Substitutions in a nanobody directed at an Ekhidna carboxylesterase

Target, pimeloyl-ACP methyl ester carboxylesterase from Ekhidna: MRLVCLHGNSSSPAVFNDLRDVFEDVHTITFPGHGGDFSSNPESDYSLDELRAFAIRHIPQDEPFLLIGNSLGGHIAIEVTPQLKNCVGLVFFASPPLKRPLNIEEAFMPTDILGIFLEADYTQEVIENAMKEIAVNEKVWPLLLSDFKNTDPKFREILGKSILNGELMDEIKILEKLSVPAYVIHGKQDPTPNIDYIKKLKGINKIFQIDQCGHYASIEAPKKFNDIIKQIIQEVEND

Starting binder, a 113-residue nanobody (VHH): QVQLVESGGGLVQPGRSLRLSCAASGYTFPPLIMAWYRQAPGKQRELVASIFFYGGTDYADSVKGRFTISRDNGKNTVYLQMNSLKPEDTAVYYCNVNLSDYWGQGTQVTVSS

The two are predicted to dock like this:
């Protein structure tokens, strides 16, 4: 089974490194402005409309694949799945599906961490404290901090404006109409998604929860995460 | 209980200035985004300006260069400095927190000769 992976805001493909150690056919997409990309034009390349188009262009769709998205990558994955050829299933984690009109307080838990991912300028201390709150497994903190610093700060600024301008699609309506199964993986200690909200949604086939795991389940709890992916592959192949 | 209290509106002549304020209380969710909207008679409510917790701002094209949004995080209060007011700025002005469904009563701004 081909796996195609979309990273989150101010993150990188490195959050899927432990997935690559177990699965042989893994493709990752690096969004504009991430992983040290300084060649992108912020005003044209960082909008939500362009991020969706970028994903559609760069996802290898020539054979059956499972689409896996983390956080912002999960939102983009939901929104583009109806346009993808050969997608056989959708997996997202740390990405509470959003409706129109957007209500932040409905989909998310009360936390100030979300604001850090929507603005350009922060002190080093603010960034460090956010990474320690968003991920339980301290071994991943150096990677999260490095990825955040290697992201163009204008990406977060433009993303925040895109959200306020209503550029997110109605992901709940999309999930209700998907022709492929959708799966959620939830770190129980992730401070951001409202799991009770997610449990009430239609169009989600199964929700998997991982103890002692935060926002980046793929690297915080790689054995449990990878075992869940193996189970999902079996479910989509047996139907 | 969530409360939004807008103040600072009034009747002014074109070219004059007003400063609006909105105090937000009763929130358990941090006020990550604070915004000003306005609604003229017979029109839909429209976004005027927004400000994020760490100071990032955005403005509607019709008010850029004339209006300035600011916030005091210690008081959970958002402000709108409105300079060079025009008759088309006439509306009831509302603040909003976190793109929520909570709305105060608003404050009337009337710009007329």
């Amino acid at each position: 089974m081909r796996l195609v992976c979309l990273h989150g805001n101010s993150s990188s493909p490195a959050v899927f490194n432990d997935l690559r150690d177990v699965f042989e056919d893994v493709h990752t997409i690096t969004f504009p402005g991430h992983g040290g990309d300084f060649s992108s034009n912020p005003e044209s390349d960082y909008s939500l409309d362009e991020l969706r188009a970028f994903a559609i262009r760069h996802i290898p769709q020539d054979e059956p694949f499972l689409l896996i998205g983390n956080s912002l990558g999960g939102h983009i994955a939901i929104e583009v799945t109806p346009q993808l050829k050969n997608c056989v299933g959708l997996v997202f984690f740390a990405s509470p599906p959003l409706k129109r009109p957007l209500n932040i307080e409905e989909a998310f838990m009360p936390t100030d961490i979300l604001g850090i991912f929507l603005e350009a300028d922060y002190t080093q201390e603010v960034i460090e404290n956010a990474m320690k709150e968003i991920a339980v497994n301290e071994k991943v903190w150096p990677l999260l901090l490095s990825d955040f610093k290697n992201t163009d700060p204008k990406f977060r600024e433009i993303l925040g404006k895109s959200i306020l301008n209503g550029e997110l699609m109605d992901e709940i309506k999309i999930l209700e109409k998907l022709s492929v199964p959708a799966y959620v993986i939830h770190g129980k200690q992730d401070p951001t998604p409202n799991i009770d909200y997610i449990k009430k949604l239609k169009g989600i086939n199964k929700i998997f929860q991982i103890d002692q795991c935060g926002h980046y389940a793929s690297i915080e709890a790689p054995k449990k995460f990878n075992d869940i992916i193996k189970q999902i592959i079996q479910e989509v192949e047996n139907d | 209980q969530v409360q939004l209290v807008e103040s600072g509106g009034g009747l002014v002549q074109p070219g004059r200035s007003l400063r609006l304020s909105c105090a937000a209380s009763g929130y358990t969710f941090p006020p990550l985004i604070m915004a000003w909207y306005r609604q003229a008679p017979g029109k839909q409510r429209e976004l005027v300006a927004s400000i994020f917790f760490y100071g990032g701002t955005d403005y509607a094209d019709s008010v850029k260069g004339r209006f300035t949004i600011s916030r005091d995080n210690g008081k959970n209060t958002v402000y709108l400095q409105m300079n060079s007011l025009k008759p088309e700025d006439t509306a009831v002005y509302y603040c909003n927190v976190n793109l929520s469904d909570y709305w105060g009563q608003g404050t009337q701004v009337t710009v007329s000769s």

The site comprised target residues 102–126 and 157–164, where helices and loops mixed hydrophobic side chains (I104, L114, L118, L164) with charged ones (E105, E119, K161). Residues are numbered sequentially along each chain, without an antibody numbering scheme. All structures and outcomes were computed, and none was measured. Each candidate was compared with its parent, the best design up to that point, and all substitutions were in the binder.

1. Bearing G56Y/T57D in CDR2, the binder was predicted to bind less strongly. Y56 kept the glycine's backbone hydrogen bond to target E119 and added packing against E119 and E157, while D57 lost a marginal contact with target K161. An extra carboxylate near these glutamates may have been unfavorable, but neither substitution was tested alone.

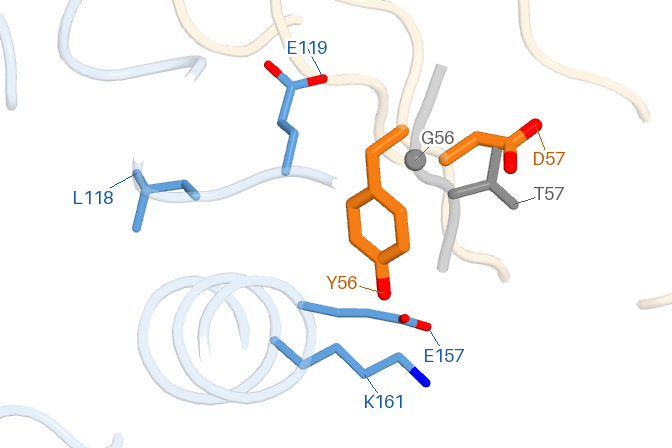
G56Y/T57D near target L118, E119, E157 and K161, with old side chains gray, new ones orange and target residues blue. Dashes in these pictures mark polar contacts in a single prediction; only those that persist from model to model count as bonds in the text.

2. With S50V/N98T, the binder was expected to bind less avidly. V50 in CDR2 rested against target L164, which the serine had only grazed. T98 in CDR3 also met L164, giving up the asparagine's hydrogen bond and packing with target E105. The added hydrophobic contact possibly failed to repay that polar loss.

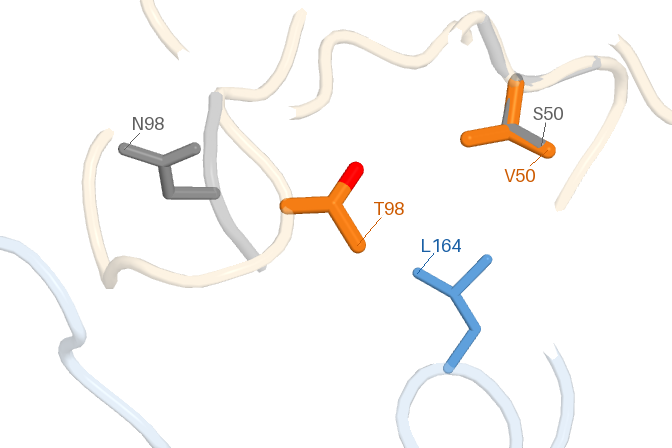
S50V/N98T beside target L164, with the old binder superposed on the new pose.

3. The F29L/S100D form gripped the target far less tightly in the prediction. In CDR1, F29 had spread across target I104, E105, F108, M109 and P110, whereas the smaller leucine reached only P110. In CDR3, S100 had brushed target N103, and its replacement put a negative charge close to E105. Lost packing and charge repulsion could both have contributed.

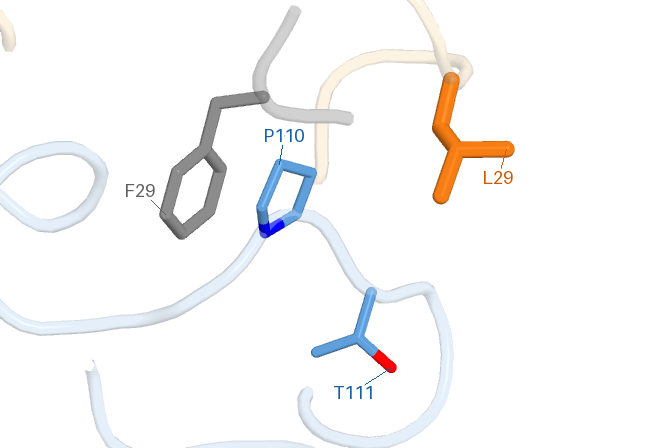
F29L near target P110 and T111, with the old binder superposed on the new pose.

4. The G56V/N98D variant was predicted to perform far worse than the parent. No reliable pose emerged, so its contacts were unknown. In the parent, G56 and N98 had formed hydrogen bonds with target E119 and E105, respectively. Aspartate lacks asparagine's donor amide and would be expected to repel E105, although the valine's share could not be separated.

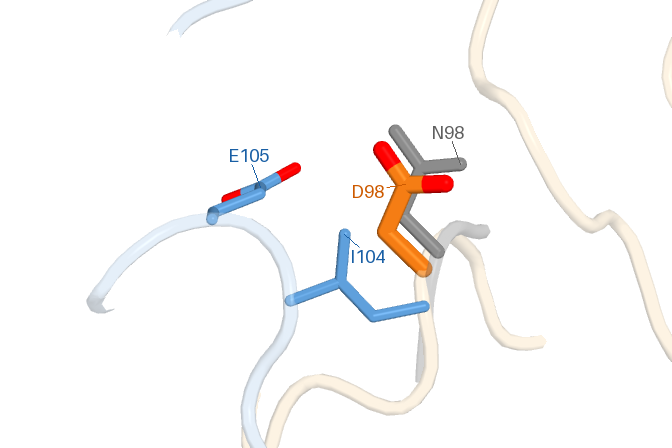
N98D with target I104 and E105.

5. S100T against the parent was roughly a tie in predicted binding. The threonine settled against target N103 and E105, where serine had only skimmed N103. This small, neutral side chain fitted, but the added contact brought no evident benefit, and the parent was retained.

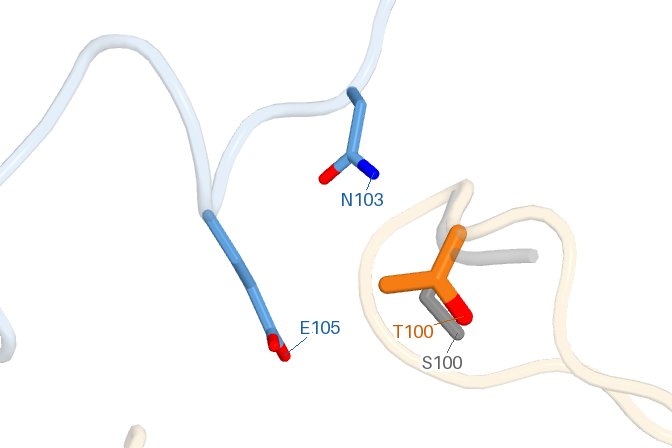
S100T beside target N103 and E105.

6. After F52K, computed binding moved downward. The CDR2 phenylalanine had lain against target L118, E119, G160 and L164, while lysine kept only L118 and E119. Binder F53 and G55 also lost their backbone hydrogen bonds to E119. Despite the nearby glutamate, this position appeared to need hydrophobic bulk more than a complementary charge.

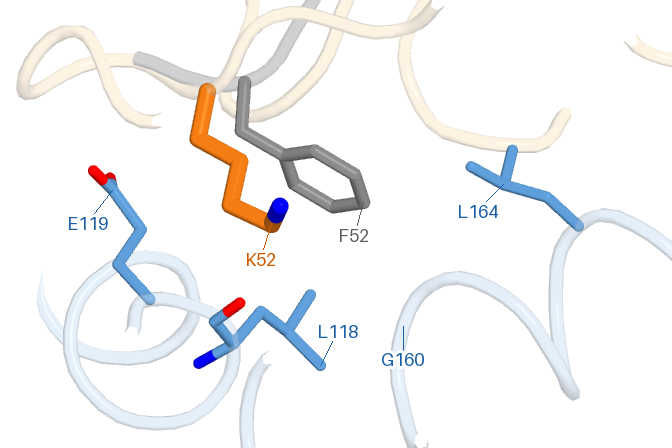
F52K among target L118, E119, G160 and L164.

7. Bearing F29Y/F52I, the binder was predicted to bind far less strongly, and it could not be placed reliably on the target. Both phenylalanines had made broad contacts, F29 from target I104 to P110 and F52 between L118 and L164. An added hydroxyl at 29 or branching close to the backbone at 52 might have spoiled the fit.

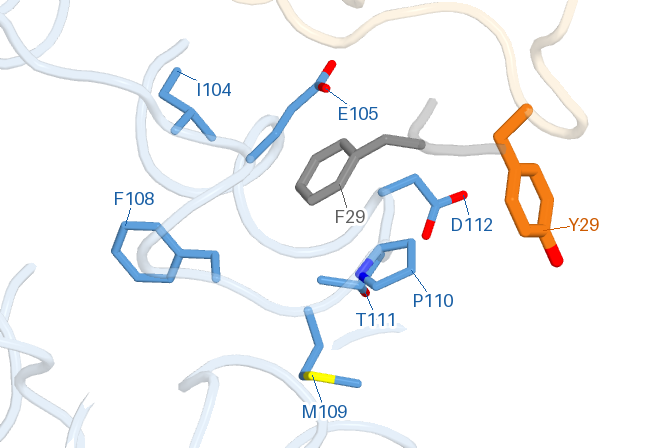
F29Y superposed on the earlier design's pose, with target I104, E105, F108, M109, P110, T111 and D112.

8. With P30S/S100N, the binder was expected to bind less avidly. P30 had nestled against target P110, T111 and D112, but serine held no lasting contact, and N100 only grazed target N103 and E105. Losing proline's packing and rigidity in CDR1 was a plausible cause, though it was not isolated.

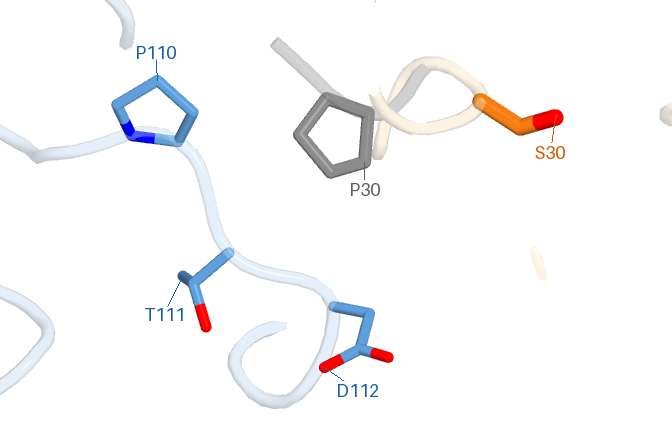
P30S near target P110, T111 and D112.

9. The F52P/L99T form was predicted to grip far less tightly and yielded no dependable pose. It replaced both the ring lying between target L118 and L164 and the CDR3 leucine touching target L102 and L164. Proline could have distorted CDR2, and threonine offered less nonpolar surface to those leucines.

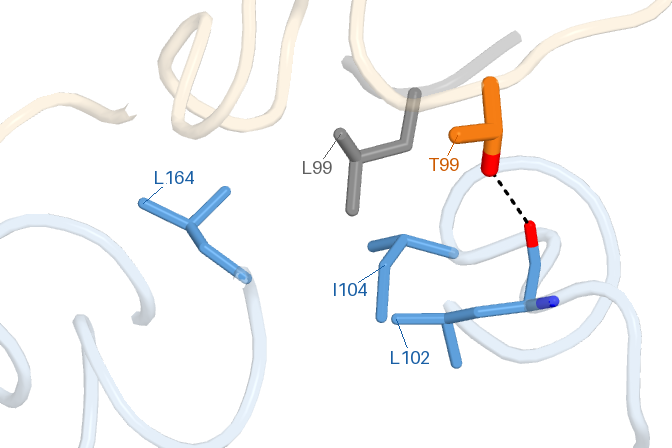
L99T with target L102, I104 and L164.

10. The F53I variant performed better than the parent in the prediction and replaced it. F53 in CDR2 had formed a backbone hydrogen bond to target E119, whereas I53 only brushed G115 and E119, so local contacts did not explain the gain. In CDR1, Y27 acquired a hydrogen bond to target E105, and F29 shifted from target I104, E105 and F108 toward T111 and D112. A similar shift had occurred in candidates 1 and 8, so it did not by itself signal improvement.

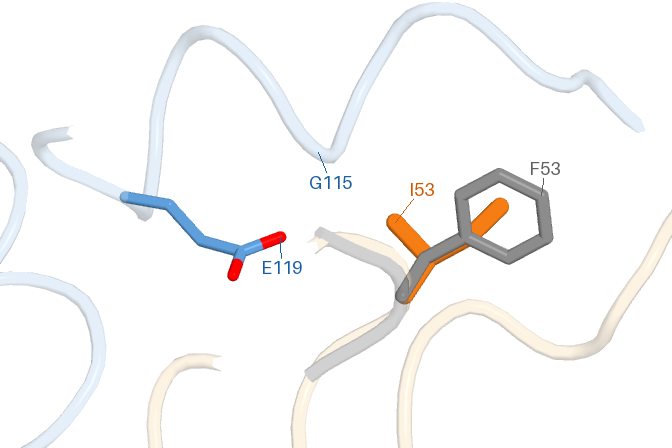
F53I beside target G115 and E119.

11. For D58N/S100T against the F53I parent, the predicted advantage went to the variant, which was carried forward. D58 in CDR2 had rested against target K161, while N58 lightly touched K161 and L164. T100 again firmed up contact with target N103 and E105. The earlier tie for S100T hinted that removing the charge at 58 helped, but that tie came from a different parent.

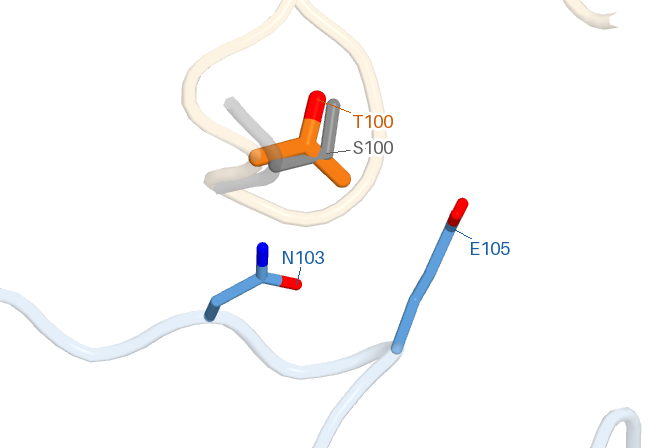
S100T beside target N103 and E105.

12. After F52L/G56P, modelled binding moved neither clearly up nor down, and the parent was kept. L52 preserved contact with target L118, G160 and L164 but not E119. P56, lacking a backbone NH, lost the hydrogen bond to E119 and leaned on target K161. Binder Y54 also lost its bond to E119 and its contacts with target I116 and V126. Leucine's retained hydrophobic packing may explain why the pair was tolerated.

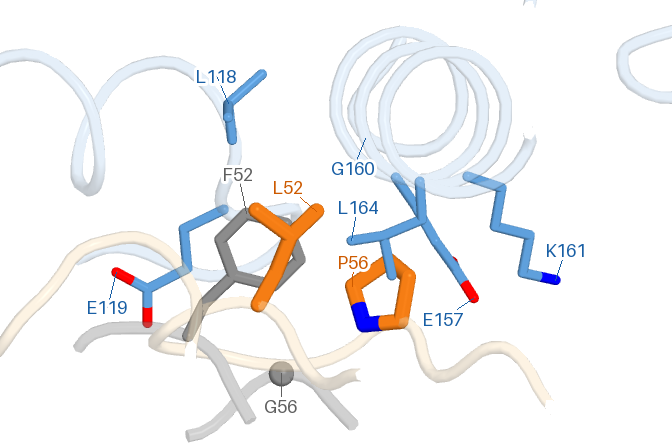
F52L/G56P with target L118, E119, E157, G160, K161 and L164.

13. Bearing G56T/N58Y, the binder was predicted to bind more strongly and became the parent. T56 kept the backbone hydrogen bond to target E119, adding packing and a side-chain hydrogen bond to the same glutamate. Y58 lay against target K161 and L164, which asparagine had only grazed. A hydroxyl suits a carboxylate and a ring suits aliphatic chains, so either substitution or both may have helped.

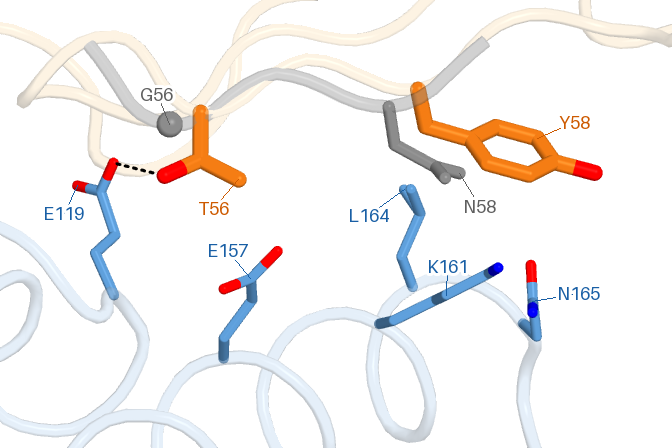
G56T/N58Y with target E119, E157, K161, L164 and N165.

14. With N98F, the binder was expected to bind far less avidly, and the parent stood. N98 had fitted against target I104 and E105, with a backbone hydrogen bond to the former and a side-chain bond to the latter. F98 met target L164 instead. Binder L99 took over the backbone bond, but L32 and I33 lost target I104, and T100 lost target N103. This result suggested that asparagine's compact amide helped to seat CDR3.

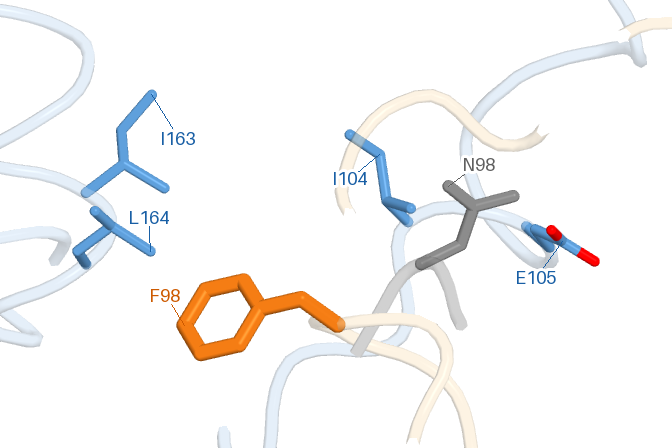
N98F with target I104, E105, I163 and L164.

The best design overall was candidate 13, carrying F53I/D58Y/G56T/S100T relative to the start. Its predicted binding was far better than that of the starting binder, and its interface was modelled with confidence.

Final binder: QVQLVESGGGLVQPGRSLRLSCAASGYTFPPLIMAWYRQAPGKQRELVASIFIYGTTYYADSVKGRFTISRDNGKNTVYLQMNSLKPEDTAVYYCNVNLTDYWGQGTQVTVSS

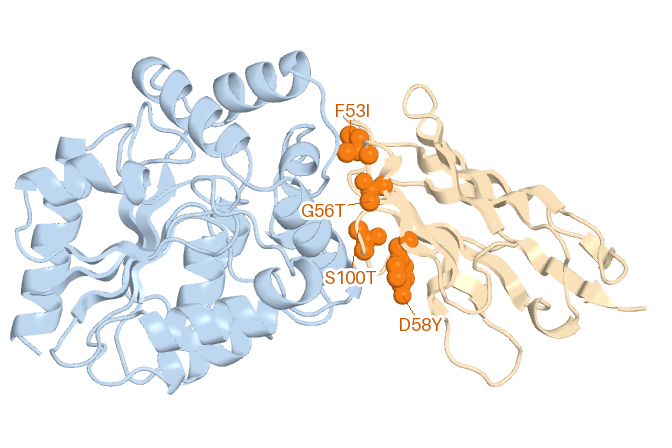
The final complex, with the target pale blue, the binder pale orange and side chains that differ from the start shown as orange spheres.

The predictions favored a binder that met two target glutamates with neutral hydrogen-bond donors and covered the hydrophobic surface around them. Target E105 was engaged by binder Y27 and N98, and every candidate replacing N98 fared worse. Target E119 was held by the backbone of binder residues 54–56 and the T56 hydroxyl. Binder position 52 favored phenylalanine against target L118 and L164, with leucine tolerated alongside G56P. Binder L32, I33 and L99 covered target I104, and F29 lay along target residues 110–112. Isoleucine was preferred to phenylalanine at binder position 53, and the best design had tyrosine at 58 and threonine at 100.

The clearest substitutions to avoid were F52K and N98F, each unfavorable alone. Paired substitutions also cautioned against aspartate at binder positions 57, 98 and 100, isoleucine or proline at 52, and replacing F29, P30 or L99.